Q: The target is the TipAS antibiotic-recognition domain protein from Micrococcales, possibly one domain of a longer chain. The binder is a nanobody of 119 residues, numbered straight along the chain rather than by an antibody scheme.
Target sequence: MSRADWAAAKQNLDDVEHALVEAFTQGVKPGSAEANALADWHRASLFYFDVTPAKHVILARGYVEDARFTEHYEKLAEGLAPWLRDIITENARAYGVNPETVTWG
Starting binder sequence: QVQLVESGGGLVQPGGSLRLSCAASGSVSSFLLVGWYRQAPGEQRESVASMRSSGVTDYADSVKGRFTISRDNAKNTVALQMNSLKPEDTAVYYCHAISFEGGILFEYWGQGTQVTVSS

This is the structural model for those sequences.
Amino acid sequence: MSRADWAAAKQNLDDVEHALVEAFTQGVKPGSAEANALADWHRASLFYFDVTPAKHVILARGYVEDARFTEHYEKLAEGLAPWLRDIITENARAYGVNPETVTWG
Amino acid sequence: QVQLVESGGGLVQPGGSLRLSCAASGSVSSFLLVGWYRQAPGEQRESVASMRSSGVTDYADSVKGRFTISRDNAKNTVALQMNSLKPEDTAVYYCHAISFEGGILFEYWGQGTQVTVSS
């Protein structure tokens, strides 16, 4: 990945995280069209490797299961990590994924 | 830079067992996800087993009940116990890990170890 590609990727990540905080603060509900668009954008920001909606659910669980990973989102806004997990989970349902039975493969 | 090194591959008869090990240069408990993939000749690489940092595991349907992923934090290793091996399990097996830093995910792969189940 070139230096220009890294800069663009970092800026896009910063942009999506800013948008997530704004939507969270405004009370955007998991499963809404706005939340789904944000979940899709967040998933696309992980472009370093290919992330399916099912894999995205698994990663989102990691964001809330371990304080080391939770802290990244909580420093942006208190309660953001579980809300992010919820919007990712509901977005995966919109793709036909059953969050209760997802696998990494 | 994280390095993953596999060992324990080899030739085994159907019904036999093998134990793969993956040594990591970083702490295995610090990865968001660790796991094993495999690739048979002419096939796409597929996930076999994974473990989240919480300890929660996941398995491909084709290996459930036969394979077990485990983590040894003291030895800084991830293992795959493979029982009741079948010819269909023949593949190169790769150790896999995902780290999380500042919102960015990093993916690491080992060089692979050959497993051959021959009848």
What does the site look like?

A: It is a largely aromatic and greasy surface with a charged edge. Helices supply target residues such as W6, L13, L46, L59, Y63, F69 and H72, and loops add F47, Y48, F49 and W104. The charged edge includes target residues R61, E65, D66 and R68. In the starting binder, CDR3 covers most of the greasy part: F100 lies against Y63, F69, H72 and Y73, while L105 meets L46, F49 and L59. CDR1 places L32 on L59, Y63 and F69, and CDR2 faces the charges, with R52 forming a salt bridge to E65. Every structure and effect discussed here is computed: a structure prediction model rates the interface, and no experiment has confirmed any of it.

Q: The starting binder is the first template. At the edge of CDR2, its D58 touches the target's T103. What about D to T at position 58?

A: The mutant is predicted to bind more weakly, so the template keeps D58. The contact with T103 disappears and T58 finds no steady partner, although L32 in CDR1 gains a contact with G62. Threonine lacks the acid's charge, which may be part of why it loses its hold here.

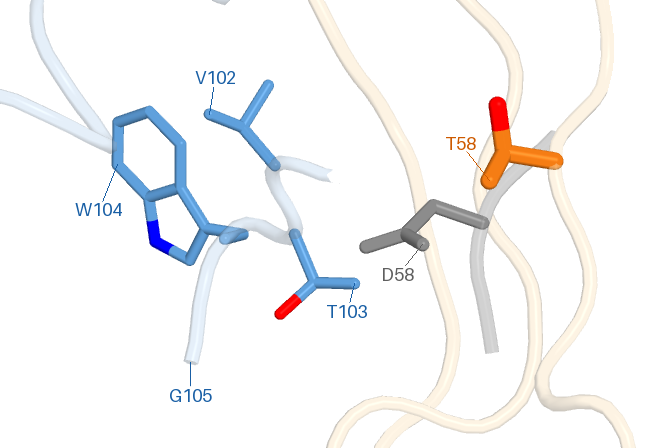
D to T at position 58, near target residues V102, T103, W104 and G105, with the old side chain in gray, the new one in orange and the target in blue. Throughout, dashed lines are the polar contacts of just the one model drawn; only those that persist from model to model count as bonds in the text.

Q: Now two CDR3 edits together: H to F at position 96, which sits on the target's W104, and L to F at position 105, which sits among L46, F49 and L59.

A: Computed binding goes down, and neither edit is kept. F96 still rests on W104, and F105 keeps all its partners while adding Y63. Elsewhere, D58 loses T103 and F100 loses Y73, which may outweigh the gain. The pair can't show which edit is responsible.

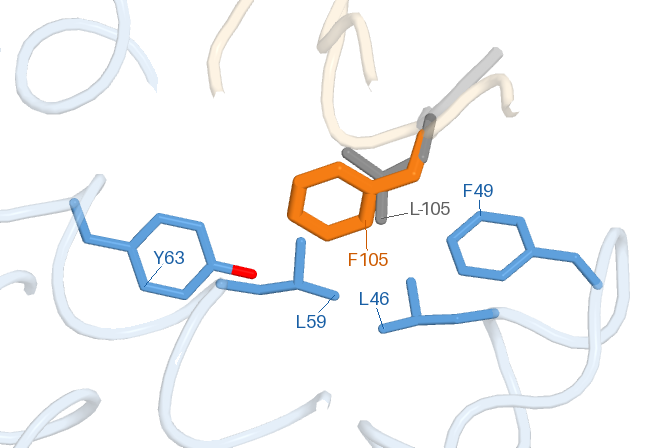
L to F at position 105, beside target residues L46, F49, L59 and Y63.

Q: G102, also in CDR3, lies close to the target's K10, L13 and H72 without a firm contact. What does G to Y at position 102 do?

A: The predicted effect is negative, and the glycine stays. Y102 is left with only a marginal approach to H72, so the added ring earns no real contact. A likely reason is size: a bulky side chain may not fit easily where glycine had none.

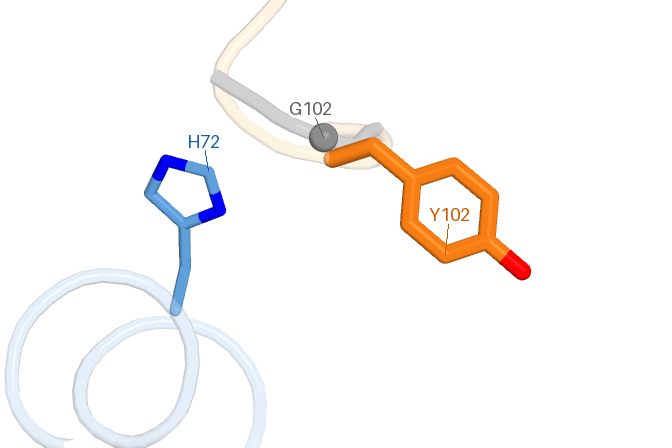
G to Y at position 102, with target residue H72.

Q: Back to position 96, this time alone: H to Y, still facing the target's W104.

A: This mutant is predicted to bind more tightly than the template, so Y96 is carried forward. The listed contact is the same before and after, packing against W104, so the contacts don't explain the gain. Tyrosine's larger aromatic ring may simply suit the tryptophan better than histidine's.

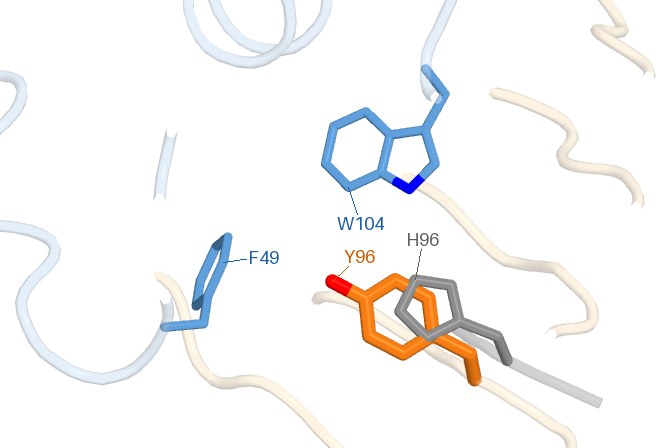
H to Y at position 96, with target residues F49 and W104.

Q: I104 in CDR3 packs against the target's L13 and Y48. What happens with I to V at position 104?

A: Computed binding drops sharply, and I104 stays. The model no longer settles on a dependable placement for the mutant, so its contacts can't be read. Valine is one carbon shorter, and it may fill this greasy spot too poorly.

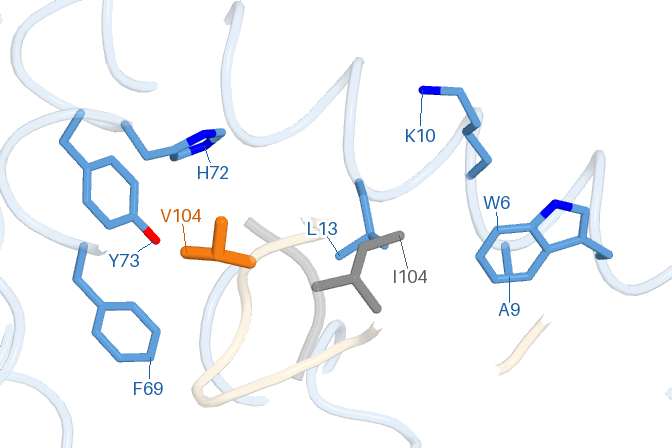
I to V at position 104, near target residues W6, A9, K10, L13, F69, H72 and Y73.

Q: In CDR1, L33 also leans on the target's W104. How does L to F at position 33 fare?

A: It is predicted to bind more weakly, and the template is unchanged. F33 keeps W104 and even adds I58, but its neighbours lose out: L32 leaves Y63, S50 leaves W104, and the D58 side chain loses its hydrogen bond to the backbone of W104. The larger ring may be pushing this crowded area out of shape.

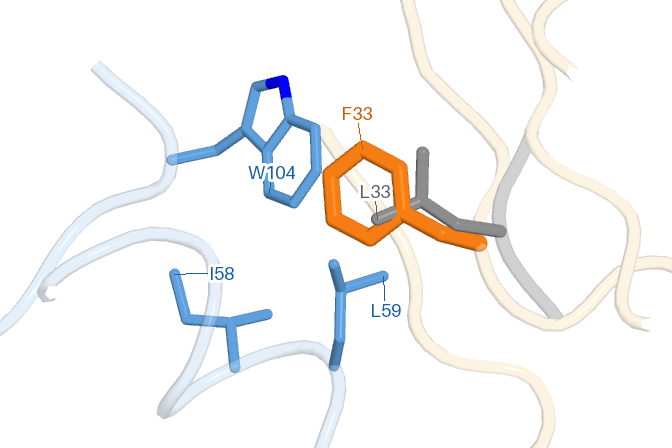
L to F at position 33, with target residues I58, L59 and W104.

Q: S53 in CDR2 hydrogen-bonds to the target's D66. Does S to N at position 53, another polar residue, serve as well?

A: Not by this prediction: the effect is negative, and S53 remains. N53 makes the same hydrogen bond to D66, so the contacts leave the loss unexplained. Asparagine's greater bulk is one possible cause.

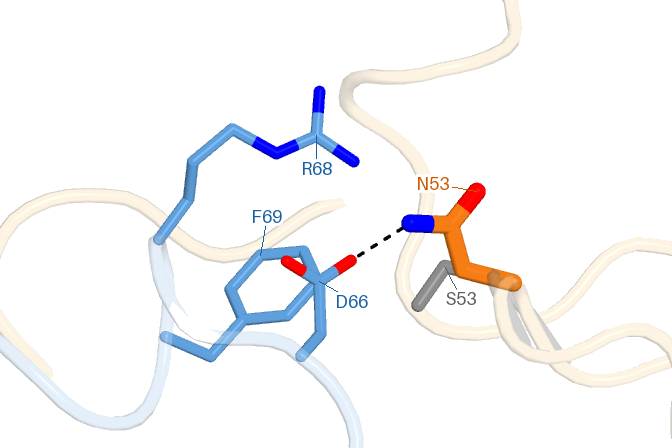
S to N at position 53, with target residues D66, R68 and F69.

Q: Another pair: L to R at position 32 in CDR1, where the leucine touches L59, G62, Y63 and F69 of the target, and E to Q at position 107 in CDR3, where the glutamate lies on F49.

A: The predicted effect is strongly negative, and both edits are dropped. No trustworthy placement emerges, so neither new side chain has contacts to compare. Putting a positive charge among greasy partners, with the target's R61 and R68 nearby, is a plausible problem, but the E107 edit can't be cleared of blame.

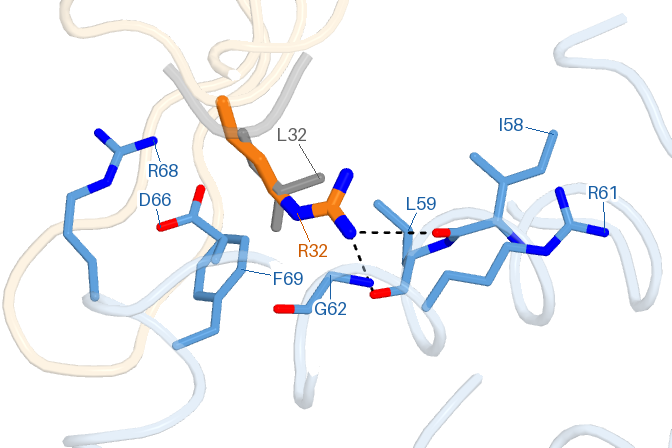
L to R at position 32, near target residues I58, L59, R61, G62, D66, R68 and F69.

Q: S50 in CDR2 is a small residue against the target's W104. What does S to R at position 50 do?

A: Computed binding falls by a large margin, and S50 stays. Again the model gives no reliable arrangement to inspect. Arginine is much longer and carries a charge, so it may not fit where a small serine sat against the tryptophan.

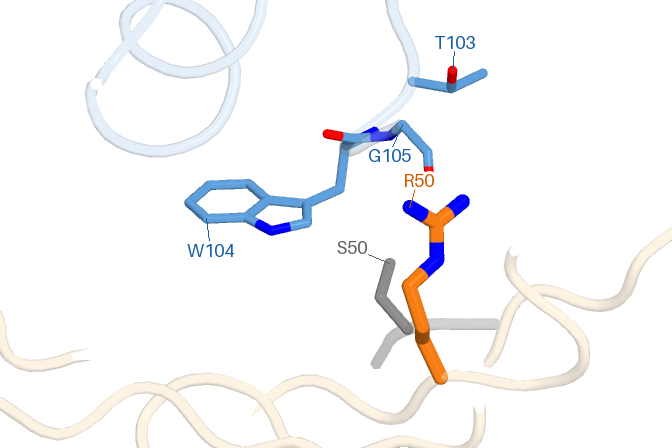
S to R at position 50, with target residues T103, W104 and G105.

Q: Near the end of CDR3, F106 packs between the target's W6 and Y48. What about F to W at position 106?

A: Predicted binding is about the same, so the template keeps F106. W106 holds on to W6 but loses Y48. Both side chains are large aromatics, which may be why the swap matters so little.

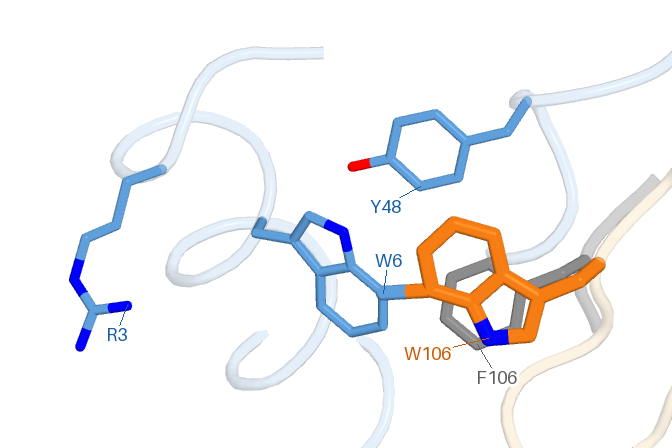
F to W at position 106, with target residues R3, W6 and Y48.

Q: Two CDR3 edits again: F to M at position 100, on Y63, F69, H72 and Y73 of the target, together with L to F at position 105, on L46, F49 and L59.

A: The pair is predicted to bind more tightly, and both M100 and F105 join the template. M100 keeps F69 and H72 but gives up Y63 and Y73. F105 keeps L46, exchanges F49 and L59 for F47 and Y63, and gains backbone-to-backbone hydrogen bonds with L46 and Y48. The slimmer methionine may leave room for the new ring near Y63. Some contacts go, namely L32 with Y63 and a backbone hydrogen bond from G102 to K10, and no mutant separates the two edits' shares.

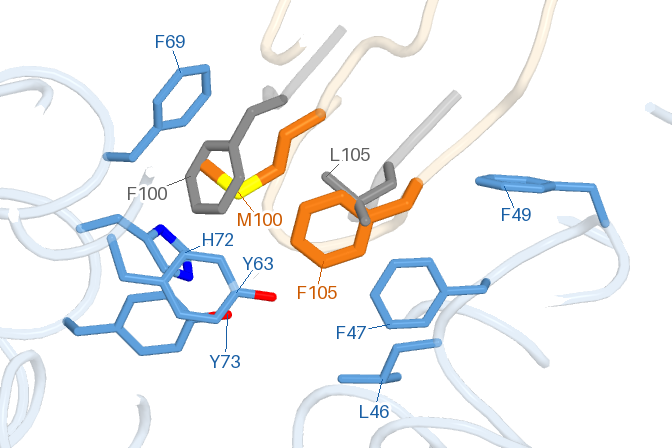
F to M at position 100 and L to F at position 105, among target residues L46, F47, F49, Y63, F69, H72 and Y73.

Q: With those in place, L32 touches the target's L59, G62 and F69. How about L to Y at position 32?

A: Predicted binding weakens, and L32 stays. Y32 keeps all three partners, and its side chain adds a hydrogen bond to the backbone of L59. In return, F105 loses its contact with Y63. The bulkier, more polar tyrosine may disturb the greasy packing more than its new bond repays.

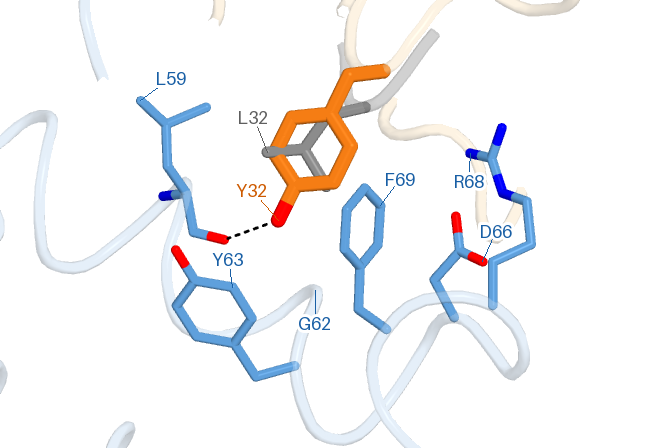
L to Y at position 32, with target residues L59, G62, Y63, D66, R68 and F69.

Q: F105 now packs on L46, F47 and Y63. What does F to Y at position 105 change?

A: The computed effect is negative, so F105 is kept. Y105 retains L46, F47 and both backbone hydrogen bonds, but swaps its packing on Y63 for a hydrogen bond to that residue. S47, in the framework, also gains W104. The added hydroxyl may cost more in these greasy surroundings than its hydrogen bond returns.

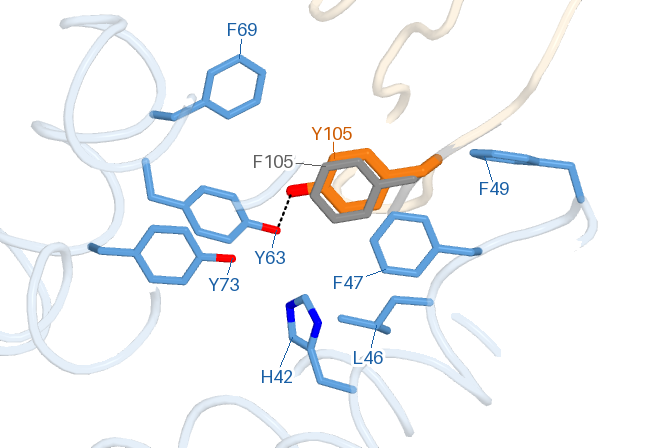
F to Y at position 105, near target residues H42, L46, F47, F49, Y63, F69 and Y73.

Q: Next, F to I at position 31 in CDR1, near the target's R68 and F69, with G to I at position 103 in CDR3, near L13, L46 and H72. Neither original residue has a firm contact.

A: Together they are predicted to bind much more weakly, and neither is kept. The edited positions do gain: the backbone of I31 hydrogen-bonds to R68, and I103 packs on L13. F105 also picks up F49 and L59, and Y37 picks up W104. But CDR2 loosens, as S50 loses W104, R52 loses I58, and D58 loses its hydrogen bond to the backbone of W104. Added bulk at the glycine may shift the binder, though the pair leaves that unproven.

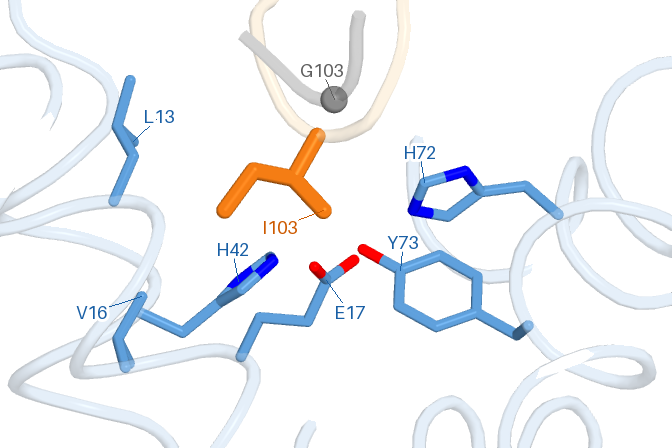
G to I at position 103, near target residues L13, V16, E17, H42, H72 and Y73.

Q: Position 96 once more, where Y96 packs on the target's W104: what about Y to D?

A: Computed binding falls steeply, and Y96 stays. The binder takes up a different placement, in which D96 forms a salt bridge with R3 of the target instead of meeting W104. An acid can't replace the aromatic surface that tyrosine offers the tryptophan, which probably explains the lost contact.

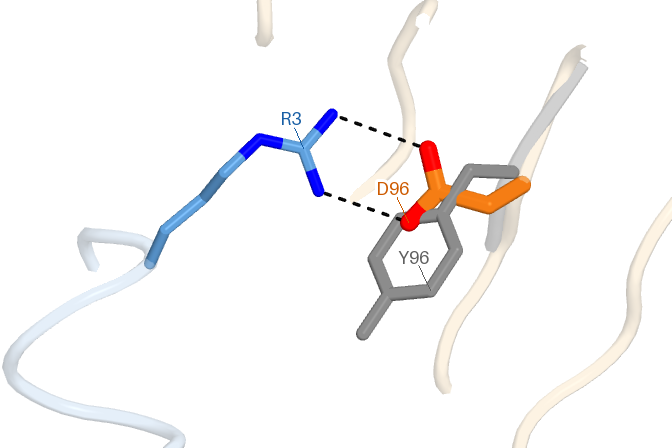
Y to D at position 96, with the old binder laid onto the new placement and target residue R3 shown.

Q: I98 in CDR3 sits among the target's F49, L59 and W104. Does I to V at position 98 change much?

A: It is predicted to bind more tightly, and V98 enters the template. The valine keeps all three partners, while F105 gains a contact with H42. The slightly smaller side chain may let the loop settle better.

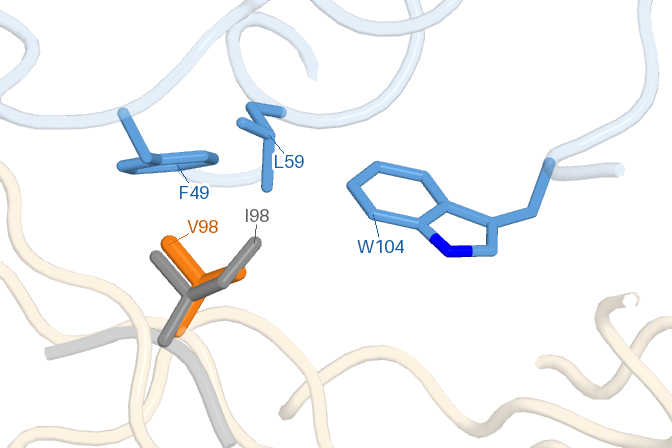
I to V at position 98, with target residues F49, L59 and W104.

Q: At position 53, where serine hydrogen-bonds to the target's D66, what does S to W do?

A: The mutant is predicted to bind far more weakly, and S53 stays. W53 packs on I58, R61, G62 and D66 but loses the hydrogen bond. Around it, L32 loses G62, Y37 loses its hydrogen bond to K55, and R52 loses R61. So large a side chain may be displacing its neighbours.

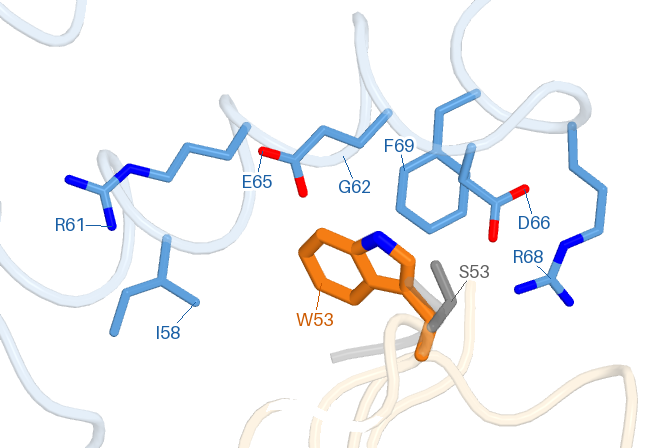
S to W at position 53, among target residues I58, R61, G62, E65, D66, R68 and F69.

Q: R52 in CDR2 makes a salt bridge with the target's E65 and packs on I58 and R61, despite the like charge of R61. What about R to Y at position 52?

A: Computed binding goes down heavily, so R52 remains. Y52 keeps only I58. L32 also loses G62, Y37 its hydrogen bond to K55, and S50 its contact with W104. Tyrosine has no positive charge to pair with E65, which is the likeliest reason.

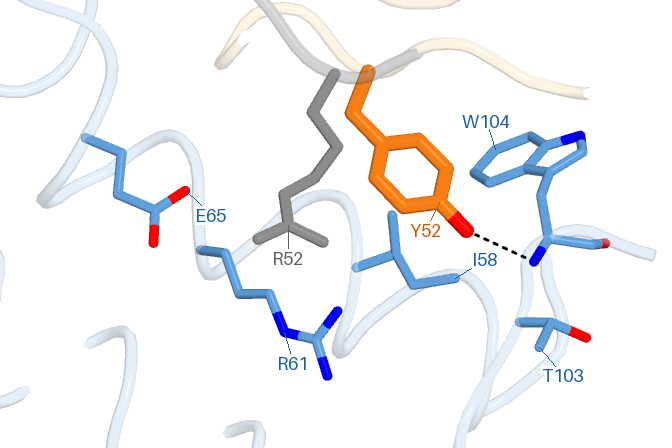
R to Y at position 52, with target residues I58, R61, E65, T103 and W104.

Q: And Y to W at position 96, a larger aromatic against the target's W104?

A: The predicted effect is strongly negative, and the template keeps Y96. The model finds no dependable placement, so the contacts can't say why. Tryptophan may be too large for this spot.

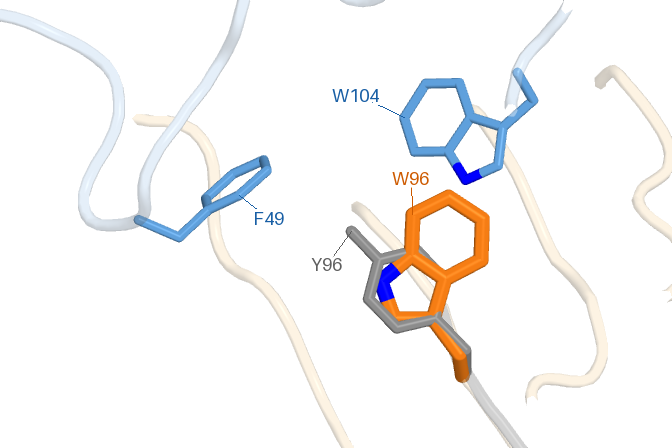
Y to W at position 96, laid onto the earlier design's placement, with target residues F49 and W104.

Q: Which design stands at the end?

A: The best is the template carrying Y96, V98, M100 and F105, all in CDR3. It is predicted to bind far more tightly than the starting binder, with a confidently modelled interface.
Final binder sequence: QVQLVESGGGLVQPGGSLRLSCAASGSVSSFLLVGWYRQAPGEQRESVASMRSSGVTDYADSVKGRFTISRDNAKNTVALQMNSLKPEDTAVYYCYAVSMEGGIFFEYWGQGTQVTVSS

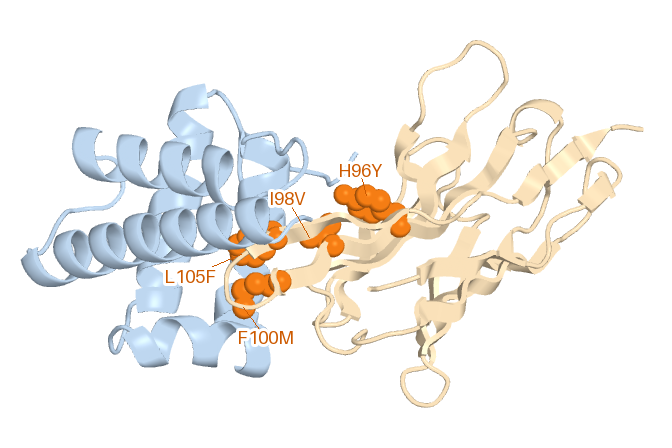
The whole final complex, with the target in pale blue, the binder in pale orange and the side chains that differ from the start as orange spheres.

Q: What does this target want from a binder?

A: The predictions favor a greasy, closely fitted CDR3 beside a polar CDR2. At position 96, facing W104, they favor tyrosine: histidine scores lower, aspartate and tryptophan much lower, and phenylalanine was tried only in a losing pair. Valine suits position 98, yet position 104 needs the fuller isoleucine, so a trim that helps at one site can hurt at another. At position 105, phenylalanine is favored over tyrosine, but its advantage over leucine appears only alongside M100, and methionine's own share is unknown. Position 106 accepts either phenylalanine or tryptophan.

In CDR1, leucine is favored at positions 32 and 33, with larger aromatics predicted to be weaker. In CDR2, the predictions favor arginine at 52 to pair with E65, serine at 53 to reach D66, small serine at 50 beside W104, and aspartate at 58 near T103 and W104.

What to avoid is bulk at position 102, 50 or 53, and the loss of charge at 52 or 58. Arginine at 32 and isoleucine at 103 also look risky, though each was tried only with a second edit. A new contact alone is a poor guide: several mutants gain one and are still predicted to bind more weakly, often as neighbouring contacts disappear.